Scientist: Which surface does this nanobody cover? Its target is small ribosomal subunit protein uS17 from Planctomycetota.

The target sequence is: MRKRVTGIVTSAKADKSLRVEIERRYRHAKYGKIVSGRTVCHVHDENNEAKENDIVEIVECRPLSKTKRWNLIRVVKQAIHD

The starting nanobody is: QWQLVESGGGLVQAGGSLRLSCTASGFTFSDYNFGWYRQTAGNEREWVAFILPLGFTRYADSVKGRFTISRDNAKNTVYLQMNSLKPEDTAVYYCAALAGSYSGREDYWGQGTPVTVSS

Predicted starting complex, target first:
């Protein structure tokens, strides 16, 4: 089963495409404690549902292009802009 | 039974500061995304800031540089530090615990805390 993750949309300027930053956890190999980092995901948004700053849920998918390996599942919470 | 209890609202003069608090119980705090929203009379609720479980944050353009969202997982508390307040910031402020990949399926909303910024 492909991993589902939550992230924040940092750009929605391109048609049907999102730049989403996610948090990730990993165990530090040297110190053994859990640390966090941020990763950029390029996400397919077929219906242009998400806007910049929305919290979204995304899933890994078969590559849709060289860089898009994620699909948008849903907008978890909209950031409403004027 | 879950709870979100906001506090720290009130009346302040323009240029002043307030710190809002939102204390959670009855669910696993560290798994939730949190947000602050605000609402003025006759308008839809407006997003202010988000914070993700590991501390990633984003802000509405209207508050960027003035407001800071933070979380303290040990105290089950989310904060909104509001600096350089303007009359336009006058609203009822709501804390929300927002479902995501690590949490349950339901969002939880506070009752709101009113903030008034006088000119």
């Amino acid at each position: 089963m492909r991993k589902r993750v939550t992230g924040i949309v940092t750009s929605a300027k391109a048609d049907k495409s999102l730049r989403v930053e996610i948090e990730r956890r990993y165990r530090h190999a040297k110190y053994g404690k859990i640390v966090s980092g941020r990763t950029v995901c390029h996400v397919h948004d077929e219906n242009n549902e998400a806007k910049e700053n929305d919290i979204v849920e995304i899933v890994e998918c078969r590559p849709l292009s060289k860089t898009k390996r994620w699909n948008l599942i849903r907008v978890v919470k909209q950031a409403i802009h004027d | 039974q879950w709870q979100l209890v906001e506090s720290g609202g009130g009346l302040v003069q323009a240029g002043g500061s307030l710190r809002l608090s939102c204390t959670a119980s009855g669910f696993t705090f560290s798994d939730y995304n949190f947000g602050w929203y605000r609402q003025t009379a006759g308008n839809e609720r407006e997003w202010v800031a988000f914070i993700l479980p590991l501390g990633f944050t984003r802000y509405a353009d209207s508050v960027k540089g003035r407001f800071t969202i933070s979380r303290d997982n040990a105290k089950n508390t989310v904060y909104l530090q509001m600096n350089s307040l303007k009359p336009e910031d006058t609203a009822v402020y709501y804390c929300a615990a927002l479902a995501g990949s690590y949490s349950g399926r339901e969002d939880y909303w506070g009752q709101g805390t009113p903030v008034t910024v006088s000119s």

Colleague: It covers a surface made mostly of strands, where the target's nonpolar I8 and I55 lie among charged residues such as E23, R25, E52 and K77. Numbering runs sequentially along each chain, without an antibody scheme. All the structures and binding outcomes here are predicted, and none is measured.

Scientist: Take the starting design as the reference, until a mutant beats it and assumes that role. What does S103G in CDR3 do?

Colleague: It underperforms in silico. The binder's S103 has no consistent contact with the target, and the glycine mutant cannot be placed reliably, so contacts don't explain the loss. Glycine may make the loop too flexible.

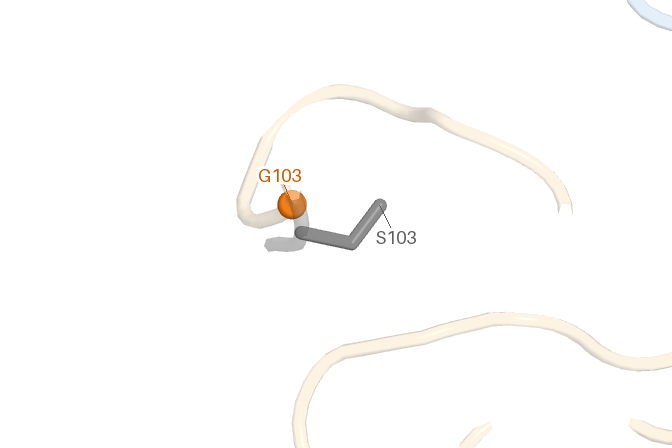
S103G is shown with no target residue near enough to draw; in close-ups the old side chain is gray, the new one orange and target residues blue. Dashes in these pictures mark polar contacts in a single prediction; a bond that most other predictions lack is treated as absent in the text.

Scientist: What about L54R, in CDR2?

Colleague: Predicted affinity is much lower. The leucine rests against the target's E23, R25 and S36, and its backbone hydrogen-bonds to E23. With arginine, no trustworthy bound arrangement emerges. A positive charge might seem suited to E23, but it could also be repelled by the target's R25.

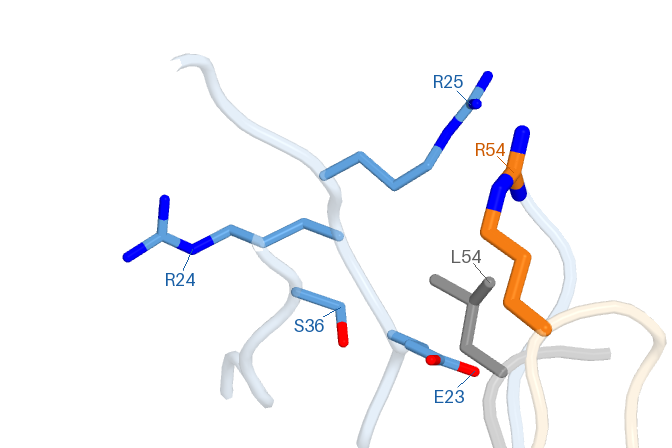
L54R is shown with target residues E23, R24, R25 and S36.

Scientist: And its neighbor, with P53H?

Colleague: That replacement is predicted to destabilize the complex. The proline only grazes the target's E23, yet the histidine mutant has no dependable placement. Proline restricts the backbone, so it may help by shaping CDR2.

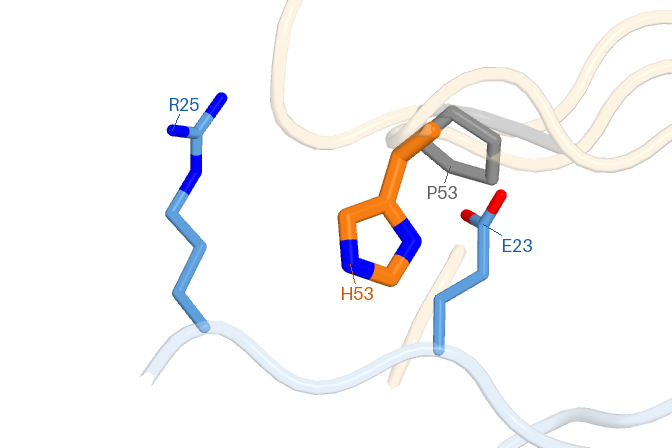
P53H is shown with target residues E23 and R25.

Scientist: How does L98F in CDR3 fare?

Colleague: It outperforms the starting design in silico and becomes the reference. Both side chains lie against the target's K77, and the binder's F50 gains contact with the target's Q78. Lysine has a long hydrocarbon stem beneath its charged tip, which a broad aromatic ring may cover better than leucine does.

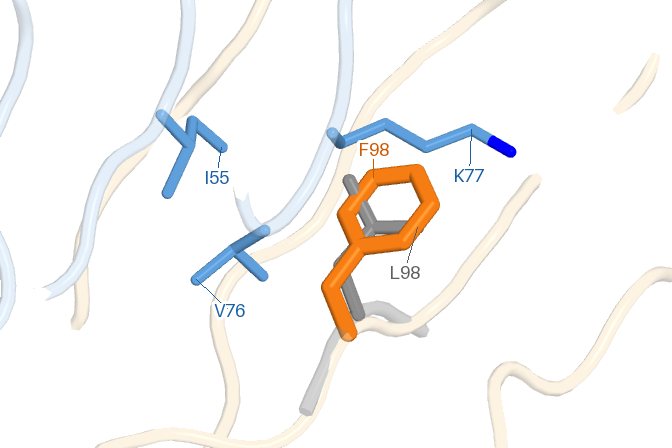
L98F is shown with target residues I55, V76 and K77.

Scientist: With F98 in place, what does L54Y do?

Colleague: Predicted affinity is about the same, so the reference keeps leucine. Tyrosine preserves the backbone bond to the target's E23 and the packing against E23, R25 and S36, loses contact with R24, and adds a hydrogen bond to R25. Elsewhere, the binder's S101 gains a hydrogen bond to target E57, while its W47 leaves target I80. The gains and losses may simply balance.

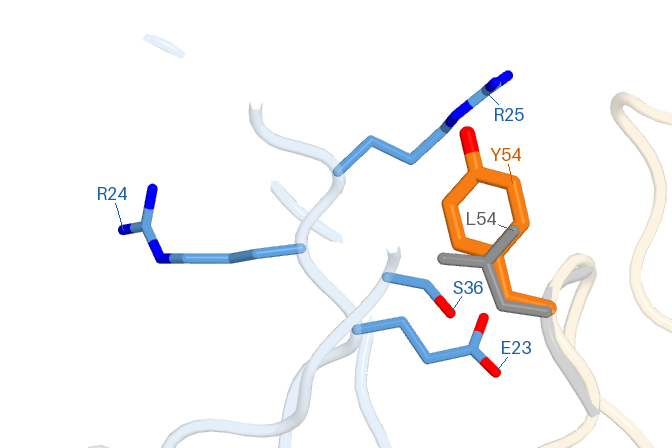
L54Y is shown with target residues E23, R24, R25 and S36.

Scientist: What happens with G100H in CDR3?

Colleague: It is predicted to be harmless but no real help, and is not kept. Glycine only brushes the target's T6 and R74, whereas histidine leans on T6 and makes a backbone hydrogen bond to it. The binder's W47 and F50 lose their respective contacts with target I80 and Q78, perhaps cancelling the benefit.

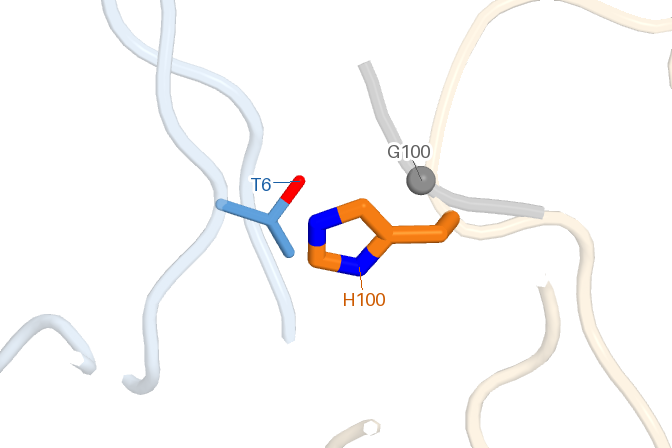
G100H is shown with target residue T6.

Scientist: And P53N, back in CDR2?

Colleague: This mutant is far less likely to bind, by the model. Proline's faint contact with target E23 leaves little to lose directly, but with asparagine the nanobody's position becomes uncertain. That again suggests a role in loop shape.

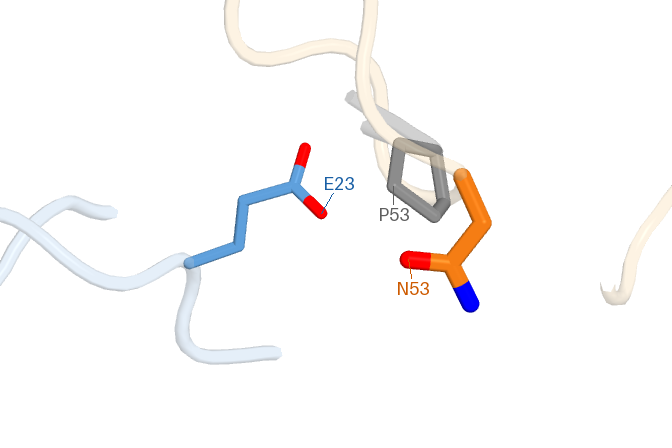
P53N is shown with target residue E23.

Scientist: How does L54T compare with the reference?

Colleague: It underperforms by a wide margin in silico. Leucine spans the target's E23, R24, R25 and S36, while the threonine mutant yields no reliable complex. Since tyrosine is tolerated and arginine is not, I infer that this position needs a sizable, uncharged side chain. Threonine may be too short.

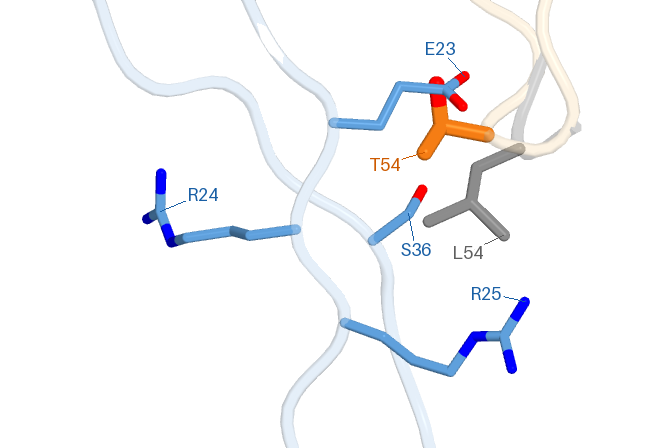
L54T, laid onto the reference pose, is shown with target residues E23, R24, R25 and S36.

Scientist: What about L52K, in the same loop?

Colleague: It is predicted to destabilize the complex severely. Leucine nestles against the target's G7, I8, E23 and I55, and the lysine mutant finds no convincing fit. Although E23 is nearby, this patch is largely nonpolar, and burying a charge there probably costs too much.

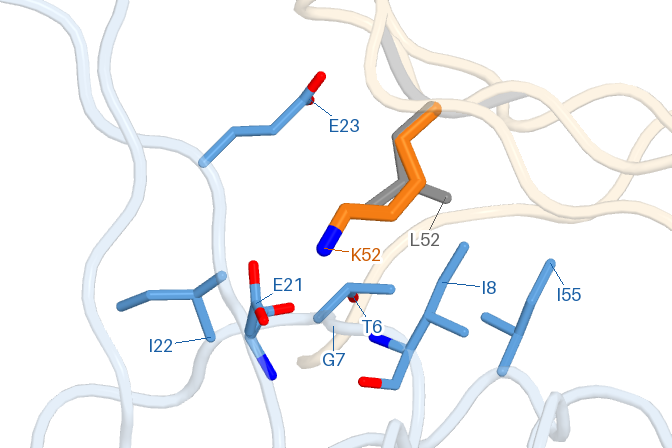
L52K, laid onto the reference pose, is shown with target residues T6, G7, I8, E21, I22, E23 and I55.

Scientist: What does P53R give?

Colleague: Lower predicted affinity. Arginine turns proline's glancing contact with target E23 into a backbone hydrogen bond, but brings its charge close to the target's R25. The binder's W47, F50 and L52 also lose contact with target I80, Q78 and G7, respectively. Repulsion may contribute, though histidine and asparagine fall short too, so losing proline is the likelier common cause.

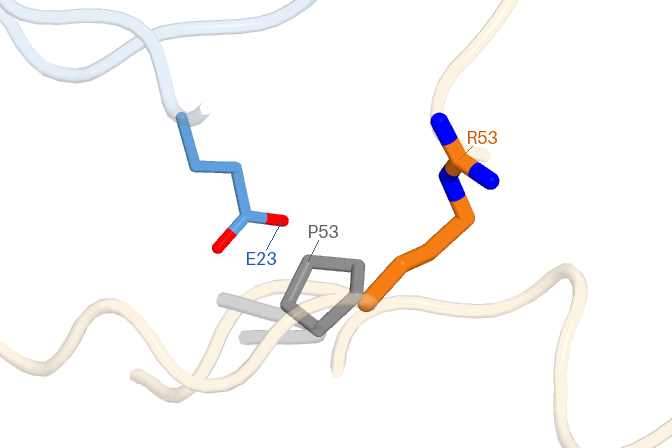
P53R is shown with target residue E23.

Scientist: And A99P, in CDR3?

Colleague: That replacement is predicted to be helpful, and it joins L98F in the reference. Proline, like alanine, only skims the target's R74 and V76, and the binder's W47 loses contact with target I80. The contacts don't account for the gain. Proline might hold CDR3 in a shape suited to binding.

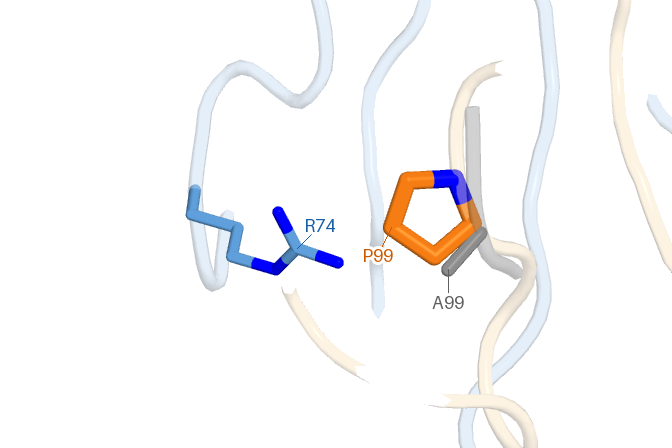
A99P is shown with target residue R74.

Scientist: On that background, how does F56L in CDR2 do?

Colleague: It is predicted to stabilize the complex and is carried forward. Leucine retains phenylalanine's contacts with the target's I8, E21, E23 and R38, including the backbone bond to E23, and also reaches I22. Nearby, binder L52 gains packing against target T6, binder R58 against target N53, and binder G55 forms a backbone hydrogen bond to target R38. A smaller nonpolar side chain may let the whole loop settle more closely, although binder F50 loses target Q78.

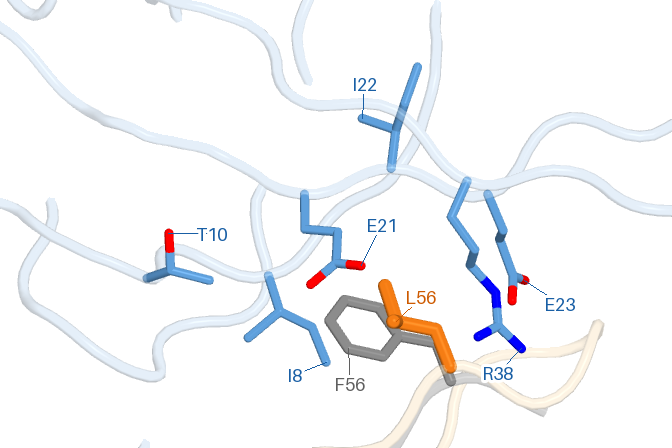
F56L is shown with target residues I8, T10, E21, I22, E23 and R38.

Scientist: What if that leucine changes in turn, with L56H?

Colleague: Predicted affinity is far lower, so leucine stays. Histidine keeps the backbone bond to target E23, still touches E23 and R38, and adds a hydrogen bond to R38, but it gives up I8, E21 and I22. Binder L52 also loses target T6, and binder G55 its bond to R38. The new polar contact apparently cannot replace the packing that leucine or phenylalanine supplies.

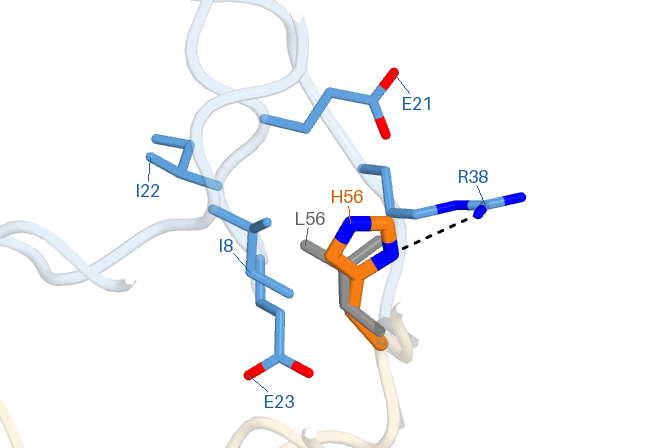
L56H is shown with target residues I8, E21, I22, E23 and R38.

Scientist: How about R58L, further along CDR2?

Colleague: It is predicted to be very harmful. Arginine lies against the target's I8, T10 and N53, with a salt bridge to E52 and a hydrogen bond to N53. Leucine touches the target's I8, N53 and I55 but can make neither polar interaction. Binder G55 loses its bond to target R38, and binder L56 parts from target I22. This site seems to need arginine's charged tip as well as its stem.

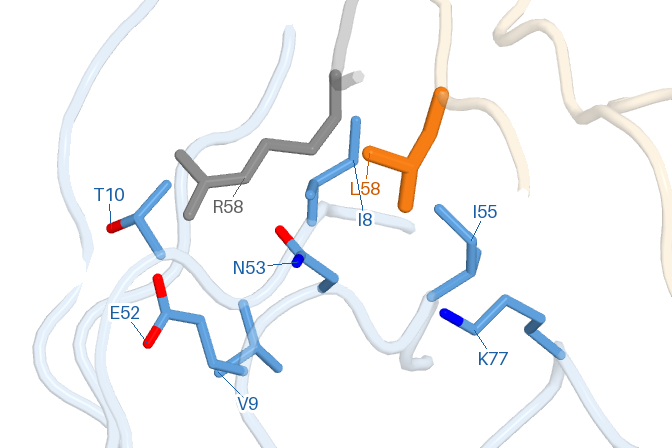
R58L is shown with target residues I8, V9, T10, E52, N53, I55 and K77.

Scientist: What comes of F50L, at the start of CDR2?

Colleague: The mutant underperforms badly in silico. Phenylalanine reaches across the target's I55, K77 and A79, whereas leucine meets I8 and I55. The binder's Y37 loses its hydrogen bond to the backbone of target Q78, and its L52 loses target T6 and I55. Binder S101 gains a backbone bond to T6, evidently too little to compensate. The ring may be needed to hold the region around target K77.

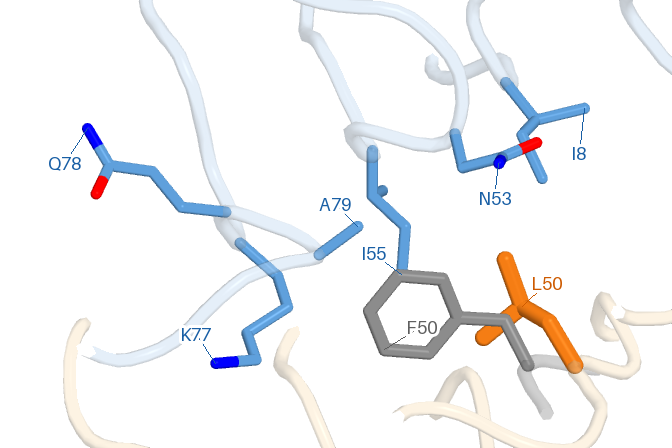
F50L is shown with target residues I8, N53, I55, K77, Q78 and A79.

Scientist: And D107I, in CDR3?

Colleague: By the model, it is much less likely to bind. Aspartate forms a salt bridge with the target's K77, which isoleucine hardly reaches. The binder's N33 and L52 also lose contact with target I55 and T6, respectively. The missing charge pair is the most plausible cause.

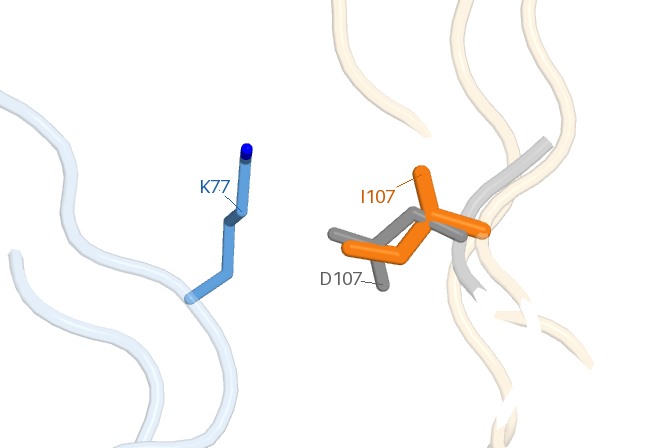
D107I is shown with target residue K77.

Scientist: Which design comes out best overall?

Colleague: The one carrying F56L+L98F+A99P. Its predicted affinity is far higher than the starting design's, though confidence in the modelled interface is only moderate.

Its sequence is: QWQLVESGGGLVQAGGSLRLSCTASGFTFSDYNFGWYRQTAGNEREWVAFILPLGLTRYADSVKGRFTISRDNAKNTVYLQMNSLKPEDTAVYYCAAFPGSYSGREDYWGQGTPVTVSS

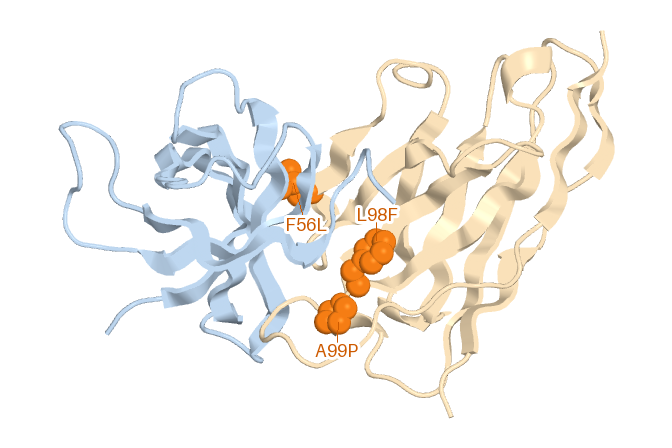
The whole final complex is shown with the target pale blue, the binder pale orange and the side chains of F56L+L98F+A99P as orange spheres.

Scientist: So what does this target want from a binder?

Colleague: The predictions favor nonpolar CDR2 side chains over the target's I8 and I55: an aromatic F50, with leucines at binder positions 52 and 56. Binder positions 54 to 56 hold target E23 through backbone hydrogen bonds, and 54 does best with a sizable, uncharged residue, leucine or tyrosine. Charge is favored where it has a partner, with binder R58 meeting target E52 and binder D107 meeting target K77. That lysine is also flanked by the binder's aromatic Y37, F50 and F98.

Prolines are favored at binder positions 53 and 99, probably for loop shape. In the binder, the predictions argue against positive charge at 52 to 54, threonine at 54, histidine at 56 and glycine at 103, and against trading either salt bridge for a nonpolar side chain.